Q: The target is a PilZ domain-containing protein from Gammaproteobacteria: MALSMGGNSIINVSIPNKNILYASYMPFVTDGGLFVRTNKKHNLGDEVFLLIDLIDEEEKIPVTGKVVWISPVNQGSRVQGVGIQFSPADSAKAKEKVLKYLAGLLEGNTQPTFTM

The starting design is an antibody Fv: VH: EVQLQQSGPELVQPGASVKISCKTSGYISIFDFIHWVKQSHGKSLEWIGGIWLNIGKTSYKQSFKDKATLTVDKSSSTAYMELNSLTSEDSAVYYCATDWYLYWGQGTLVTVSA VL: DILLTQSPAILSVSPGERVSFSCRASQSIKKYLHWFQQRINGSPRLLIEYSDQLQSGIPSRFSGSGSGTDFTLTINSVESEDIADYYCQQLKSERDTFGSGTKLEIK

This is the structural model for those sequences.
């Protein structure tokens, strides 16, 4: 059960395959992070609870984190969302799950940007 | 806006090869994987494979593994698909598409003359 | 590979009618099914992600439902601009697959 009194503190994240996981994972963020597509408003520093439905994992993965990046809204982009930094307490487990599916792909060394 | 610009139509002989380009541009932040999709006239869409632009790693549908070769020029953000040993069965429109299939190229018609 | 079976191949309806498109997967894909519209001479256009999440800019007359193996796309009141082919797509595996498509015609 989330710490909040409502479902708005829980963000359900669907990541069905490796290419979407790769596009979502933020290795350059301290403790790692995840880009989450959403049109809901958030503020930098907001604490969130992610419930991640990941690829072949039988159970959803609960991860706490905070908003560290917000996509620009004024560019007409259909890719709107927020960057969530994993909490230190959940970082190791989250990274382990990511690496299970992305080993080898992260060796590319080019960091993505979320702006032009 | 993100845009995928594909190379123009190709008319080729059986047995030849063709190389199709897909140049990405626009407000790119998180797109890295390019899907390739075949659509034969009057038929459904068929996933061929895809490529991660940053590292050039590929994934193919088994039936296309010996037909298609996916490459990338990272400096120009351009993905390529080469189709070899063409037959009339390869005549189709070929599309590229981004992560989440949010943006699609305009398609490239390949016609293999009998 | 996961096979998607769409039925029927052709739907003929009058304007204003409600129409439903069926897509069946050969094995469970949870909710990882997307719907696309393709008008004549156009590229595919994403309508619905993850079974029931309507894309921004798509009219509210479109909706989706289902999970597991049976999925439905519905147009509540068909308009002439909806004449197109409709495809379902699964993203459960790295080798995405598309259904055979359903052509929507207006009588």
């Amino acid at each position: 059960m989330a710490l909040s009194m409502g479902g708005n503190s829980i963000i359900n994240v669907s990541i069905p395959n490796k290419n979407i996981l790769y596009a979502s994972y933020m290795p350059f963020v301290t403790d790692g992070g995840l880009f989450v597509r959403t049109n809901k408003k958030h503020n930098l520093g907001d604490e969130v609870f992610l419930l991640i439905d990941l690829i072949d994992e039988e159970e959803k993965i609960p991860v706490t984190g905070k908003v560290v990046w917000i996509s620009p809204v004024n560019q007409g982009s259909r890719v709107q969302g927020v960057g969530i930094q994993f909490s230190p307490a959940d970082s190791a487990k989250a990274k382990e799950k990511v690496l299970k599916y992305l080993a080898g792909l992260l060796e590319g060394n080019t960091q993505p940007t979320f702006t032009m | 806006e993100v845009q995928l610009q594909q190379s123009g139509p190709e008319l080729v002989q059986p047995g030849a090869s063709v190389k199709i380009s897909c140049k990405t541009s626009g407000y790119i932040s998180i797109f890295d994987f390019i899907h390739w999709v075949k659509q034969s006239h009057g038929k459904s869409l068929e996933w061929i494979g895809g490529i991660w632009l940053n590292i050039g790693k590929t994934s193919y549908k088994q039936s296309f593994k010996d037909k298609a070769t996916l490459t990338v020029d990272k400096s120009s953000s351009t993905a390529y698909m080469e189709l070899n040993s063409l037959t009339s069965e390869d005549s189709a429109v070929y599309y590229c598409a981004t992560d989440w299939y949010l943006y699609w190229g305009q398609g490239t018609l390949v016609t293999v003359s009998a | 590979d996961i096979l998607l079976t769409q039925s029927p191949a052709i739907l003929s309806v009058s304007p204003g009618e409600r129409v439903s498109f069926s897509c069946r997967a050969s094995q469970s894909i949870k909710k990882y099914l997307h719907w696309f519209q393709q008008r004549i001479n156009g590229s595919p256009r994403l309508l619905i992600e993850y079974s029931d999440q309507l894309q921004s800019g798509i009219p509210s007359r479109f909706s989706g439902s289902g999970s597991g193996t049976d999925f439905t796309l519905t147009i509540n009141s068909v308009e002439s601009e909806d004449i197109a082919d409709y495809y379902c797509q699964q993203l459960k595996s790295e080798r995405d697959t598309f259904g055979s498509g359903t052509k929507l015609e207006i009588k």

How does it sit?

A: All structures and binding effects here are computed, with none measured. Antibody residues are marked VH or VL and numbered sequentially along each chain; unmarked residues are the target's.

VH covers the helix from Lys18 to Ala23 and reaches Phe35, Arg37, Val79 and Leu105. VL rests on Ser14 and Pro16 and forms salt bridges with Lys18, Arg37, Asp53 and Asp56. This design is the current lead.

Q: VH Gly26 to His with VL Tyr50 to Arg: gain, loss, or wash?

A: A predicted wash, so the lead stays. VH position 26, in CDR-H1, makes no steady contact either way. In CDR-L2, VL Tyr50 lay against Ser14 and Pro16, whereas arginine brings positive charge near Arg37. The pose shifts, and new VH contacts may compensate.

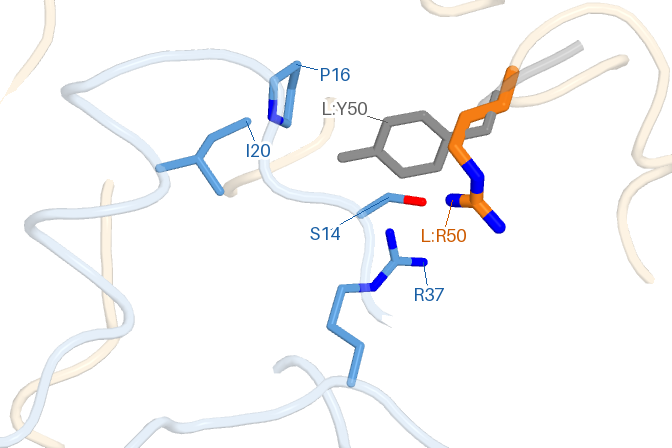
VL Tyr50 to Arg near Ser14, Pro16 and Arg37, with the old side chain gray, the new one orange and target residues blue. These views use one predicted model apiece and draw its polar contacts as dashes; the discussion ignores those that don't recur across predictions.

Q: How does VH Ile30 to Val with VH Phe33 to Val compare with the current lead?

A: It is predicted to bind more weakly. Both CDR-H1 side chains shrink: VH Val30 trades Phe35, Val79 and Phe114 for Pro112, and VH Val33 loses Asn19. The pose moves, perhaps because valines fill these spaces poorly.

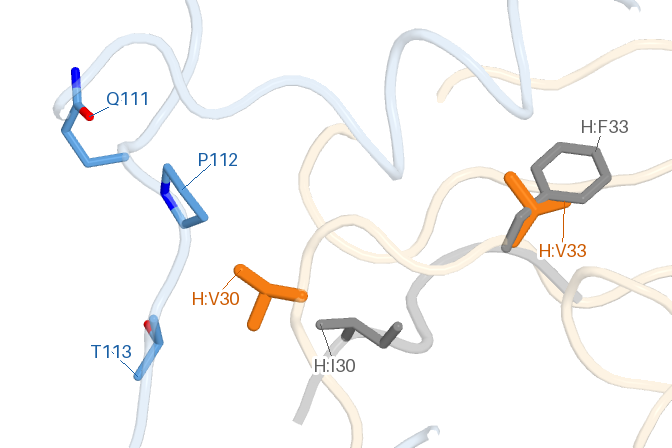
VH Ile30 to Val and VH Phe33 to Val with Gln111, Pro112 and Thr113, the old binder overlaid on the new pose.

Q: How would binding shift with VH Ser29 to Thr and VH Trp100 to Tyr?

A: It would likely weaken. VH Ser29 in CDR-H1 only grazed the target's tail, and threonine makes no lasting contact. In CDR-H3, tyrosine keeps Arg37 and gains Val79 but loses Ile20 and Ala23 as the pose shifts. Tryptophan's broader ring may span this patch better.

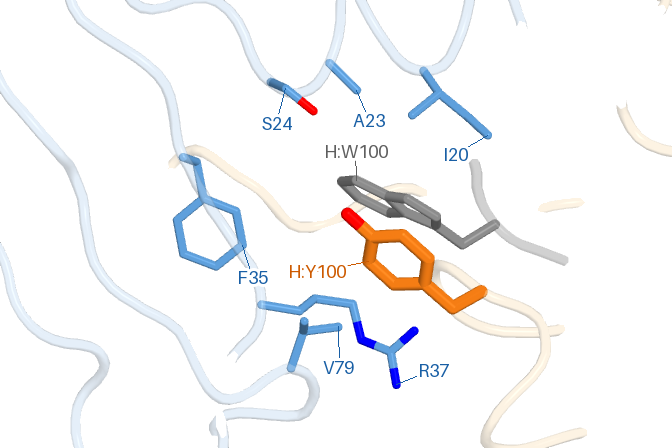
VH Trp100 to Tyr among Ile20, Ala23, Arg37 and Val79.

Q: Do VL Tyr32 to His, VL Leu91 to Phe and VL Ser93 to Gly make a better binder?

A: No, a far poorer one is predicted. VL Tyr32 in CDR-L1 hydrogen-bonded to Asp53 and shared Pro16 with VL Leu91 in CDR-L3, while VL Ser93 brushed Asn17. The variant has no reliable pose, so crowding at Pro16 is only a guess.

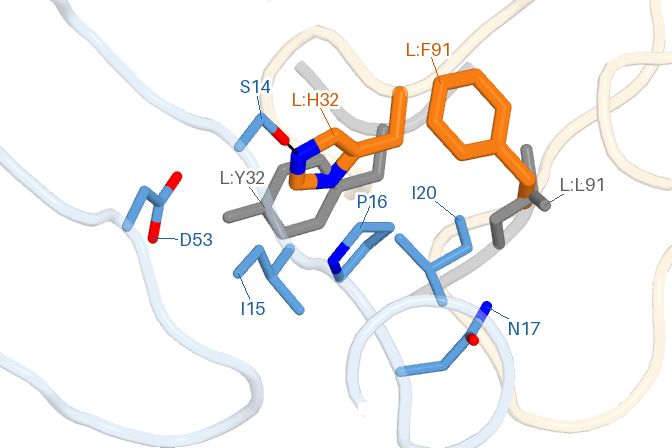
VL Tyr32 to His and VL Leu91 to Phe around Pro16, Asn17 and Asp53.

Q: True or false: VH Ser29 to Asp, VL Lys30 to Phe and VL Leu91 to Trp together change binding very little.

A: False; predicted binding deteriorates sharply, and the placement is uncertain. VH position 29 was peripheral, but phenylalanine in CDR-L1 cannot reproduce the VL Lys30 salt bridge to Asp53, and tryptophan may be too bulky beside Pro16.

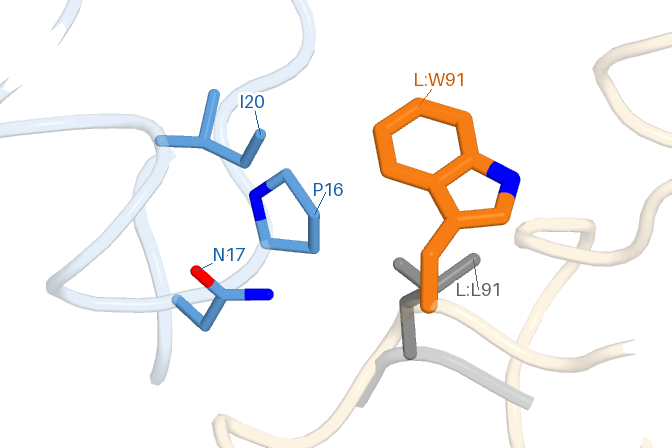
VL Leu91 to Trp beside Pro16, Asn17 and Ile20.

Q: VH His35 to Ser, VH Asp99 to Tyr and VH Leu102 to Tyr: gain, loss, or wash?

A: A predicted loss. VH Ser35 in CDR-H1 drops the hydrogen bond to Asn19. In CDR-H3, VH Tyr99 loses aspartate's faint contacts, while VH Tyr102 adds a hydrogen bond to Arg37 and reaches Arg78 and Val79. The pose shifts and CDR-H1 leaves Val79, possibly cancelling those additions.

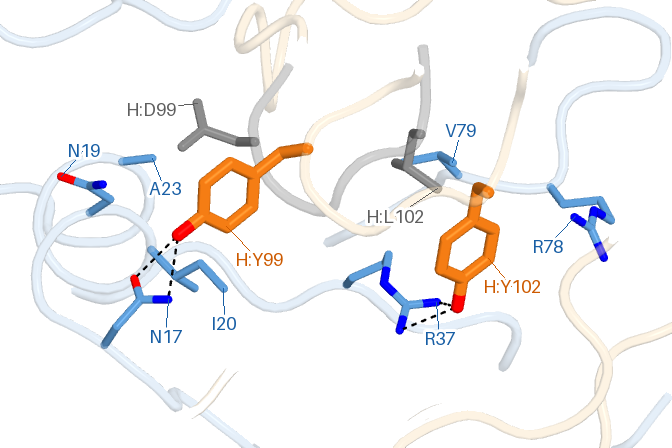
VH Leu102 to Tyr and VH Asp99 to Tyr near Asn19, Arg37, Arg78 and Val79.

Q: How do VH Phe33 to Met, VH Leu102 to Ser and VL Tyr50 to Phe compare with the current lead?

A: The variant is expected to bind more weakly. VH Met33 only skims Asn19, VH Ser102 hardly reaches Arg37, and VL Phe50 keeps Ser14 but loses Pro16. Thinner packing at all three sites plausibly explains the altered pose.

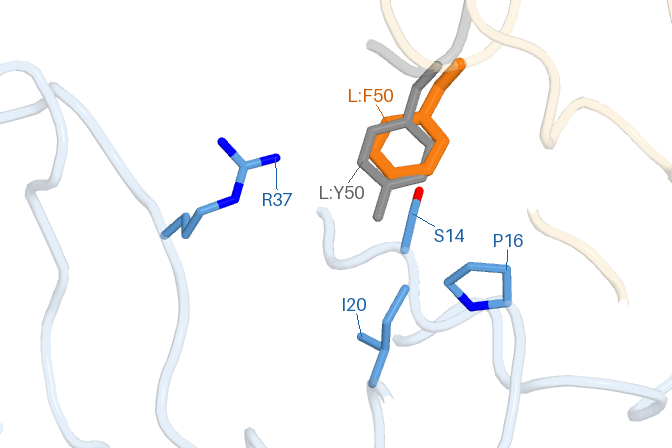
VL Tyr50 to Phe near Ser14, Pro16 and Arg37.

Q: What would VH Ile30 to Glu, VH Phe33 to Leu and VL Glu94 to Leu do to binding?

A: It would probably not shift, and the lead stays. VH Glu30 gives up isoleucine's hydrophobic packing, while VH Leu33 retains Asn19. In CDR-L3, VL Leu94 loses the Lys18 salt bridge but lies against Lys18 and Asn19. New VL hydrogen bonds to the Ile55 backbone may offset the losses.

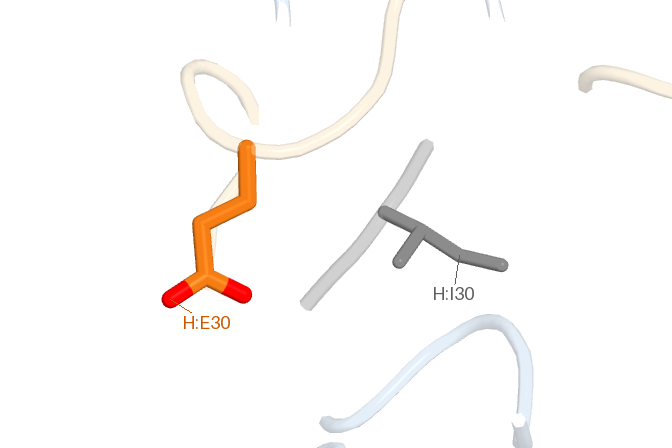
VH Ile30 to Glu, with the old binder overlaid on the new pose and no target residue close enough to draw.

Q: Is VH Ser29 to Pro with VL Tyr32 to Phe a better binder?

A: Yes, by prediction, and it becomes the current lead. Without its hydroxyl, VL Phe32 loses the hydrogen bonds to Asp53 but nestles against Pro16, Asp53 and Ile55, suggesting that this site suits a nonpolar ring. VL Lys30 gains a hydrogen bond to the Ile55 backbone. VH Pro29 makes no steady contact, though it could stiffen its loop.

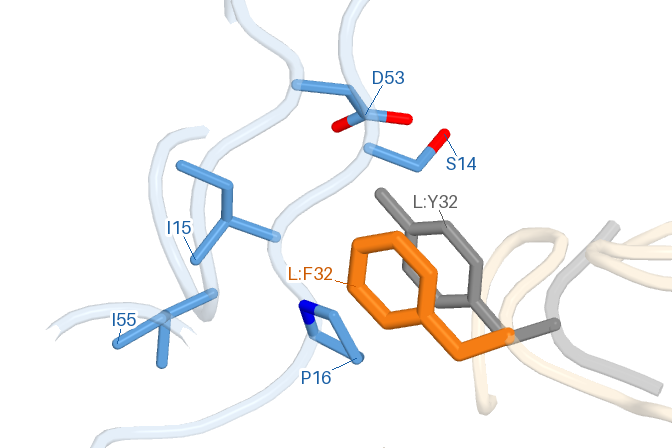
VL Tyr32 to Phe among Pro16, Asp53 and Ile55.

Q: True or false: VH Phe31 to Tyr with VL Phe32 to Asp changes binding very little.

A: False; modelled binding deteriorates. In CDR-H1, VH Phe31 has no steady partner in this lead, and tyrosine gains Tyr22 and Gln111. However, VL Asp32 keeps only Pro16, and the VL Lys92 salt bridge to Asp56 disappears. A small acid probably fits poorly beside Asp53 and Ile55.

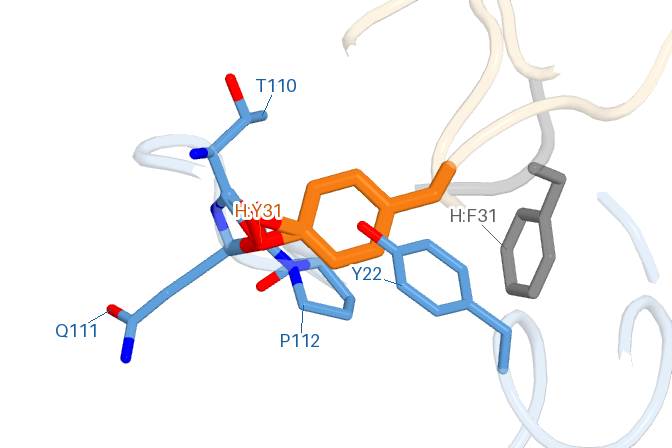
VH Phe31 to Tyr near Tyr22 and Gln111, the old binder overlaid on the new pose.

Q: VH Asn54 to Tyr, VH Trp100 to Asp and VL Leu91 to Gly: gain, loss, or wash?

A: A large predicted loss. VH Tyr54 in CDR-H2 loses a glancing contact with Gln111. VH Asp100 forms a salt bridge with Arg37 but abandons Ile20, and VL Gly91 keeps its backbone bond to Asn17 but leaves Pro16. The pose changes; charge pairing apparently cannot make up for the missing packing.

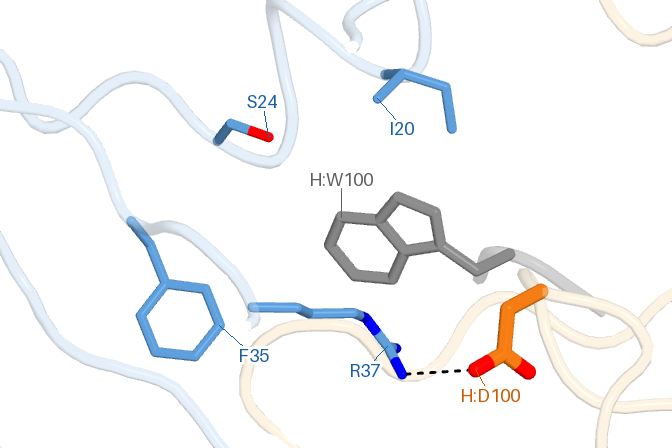
VH Trp100 to Asp near Ile20, Phe35 and Arg37.

Q: How does VH Leu102 to Tyr with VL Lys30 to Gln compare with the current lead?

A: It is predicted to bind far more weakly, with no dependable pose. VH Leu102 sat against Arg37 and Val79. VL Lys30 paired with Asp53 and bonded to the Ile55 and Glu57 backbones, an acidic region where neutral glutamine should be less favorable. Both positions have also changed in earlier weaker variants, so either could be responsible.

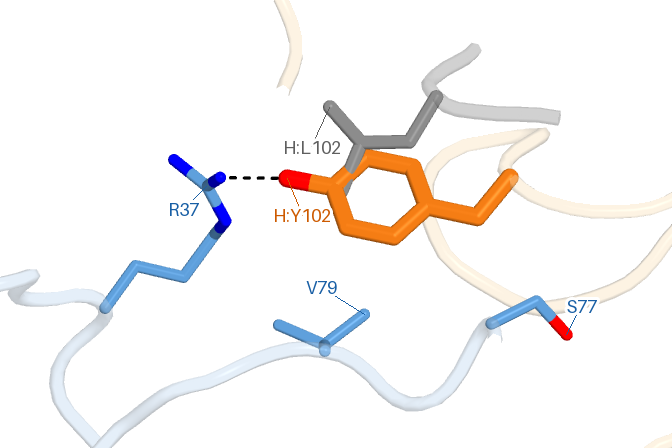
VH Leu102 to Tyr beside Arg37, Ser77 and Val79.

Q: How would binding shift with VH Phe33 to Tyr and VL Glu94 to Asp?

A: It would probably strengthen, making this the current lead. VH Tyr33 settles against Asn19, which phenylalanine only brushed in the preceding lead. The shorter VL Asp94 restores the Lys18 salt bridge, and VH Trp52 regains Lys18 and Leu105. Together they seem to seat the antibody more snugly on the helix.

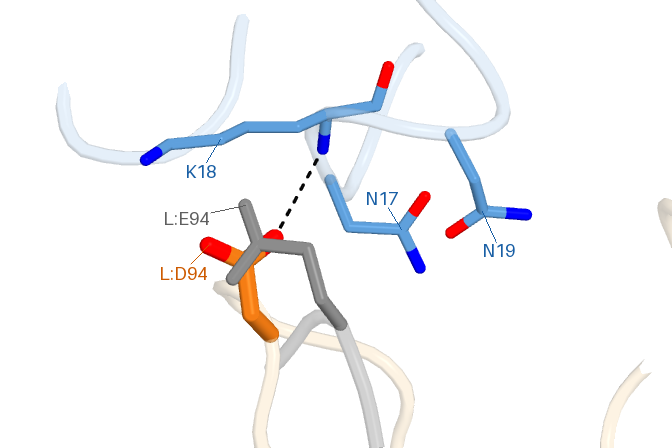
VL Glu94 to Asp beside Asn17, Lys18 and Asn19.

Q: Do VH Trp52 to Phe, VL Leu91 to Thr and VL Ser93 to Asn make a better binder?

A: The prediction is yes, and all three carry forward. In CDR-H2, VH Phe52 keeps Asn19, Tyr22 and Leu105 but releases Lys18. VL Thr91 preserves the contacts with Pro16 and Asn17, and VL Asn93 the hydrogen bonds to Asp56 and the Pro16 backbone. These contacts do not explain the gain.

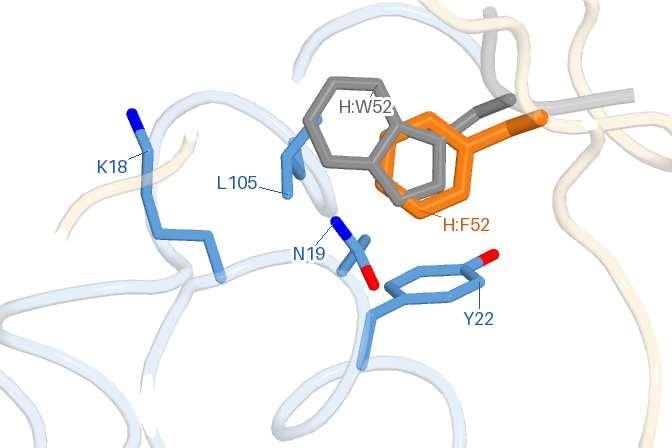
VH Trp52 to Phe among Lys18, Asn19, Tyr22 and Leu105.

Q: True or false: VH Tyr33 to Arg with VH Asp99 to Gln changes binding very little.

A: False; computed binding worsens. VH Arg33 still meets Asn19, and VH Gln99 turns a faint contact with Ile20 into packing, but contacts elsewhere with Leu105, Arg78 and Asp56 vanish. Both replacements make VH more positive, which may suit a surface bearing Lys18 and Arg37 poorly.

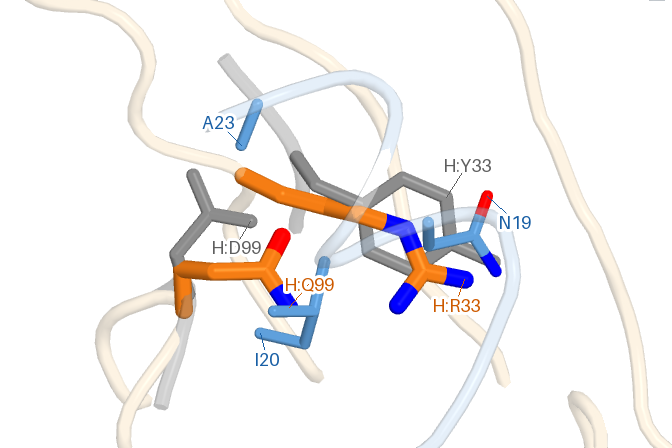
VH Asp99 to Gln and VH Tyr33 to Arg near Asn19, Ile20 and Ala23.

Q: Which design is best overall?

A: The one carrying VH Pro29, Tyr33 and Phe52 with VL Phe32, Thr91, Asn93 and Asp94. It has a confidently modelled interface and is predicted to bind far better than the start: VH: EVQLQQSGPELVQPGASVKISCKTSGYIPIFDYIHWVKQSHGKSLEWIGGIFLNIGKTSYKQSFKDKATLTVDKSSSTAYMELNSLTSEDSAVYYCATDWYLYWGQGTLVTVSA VL: DILLTQSPAILSVSPGERVSFSCRASQSIKKFLHWFQQRINGSPRLLIEYSDQLQSGIPSRFSGSGSGTDFTLTINSVESEDIADYYCQQTKNDRDTFGSGTKLEIK

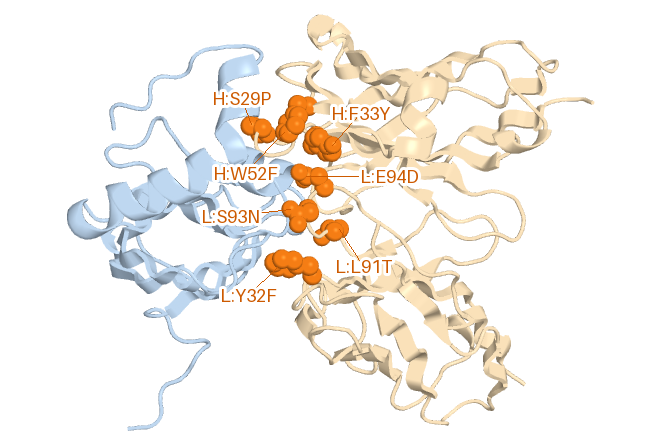
The final complex, with the target pale blue, the binder pale orange and side chains that differ from the start as orange spheres.

Q: What does this target want from a binder?

A: The predictions favor aromatic rings against the helix: tyrosine at VH 33 on Asn19, phenylalanine at VH 52 on Tyr22 and Leu105, and tryptophan at VH 100 across Ile20 and Arg37, with VH Leu102 alongside. Around Pro16, they favor phenylalanine at VL 32 and a modest side chain such as threonine at VL 91. VL Lys30 and VL Lys92 complement Asp53 and Asp56, while VL Glu49 and VL Asp94 face Arg37 and Lys18.

They disfavor removing the charge at VL 30, putting a large ring or glycine at VL 91, and trading the rings at VL 32 or VH 100 for acids. Every variant combines replacements, so these individual preferences remain inferences.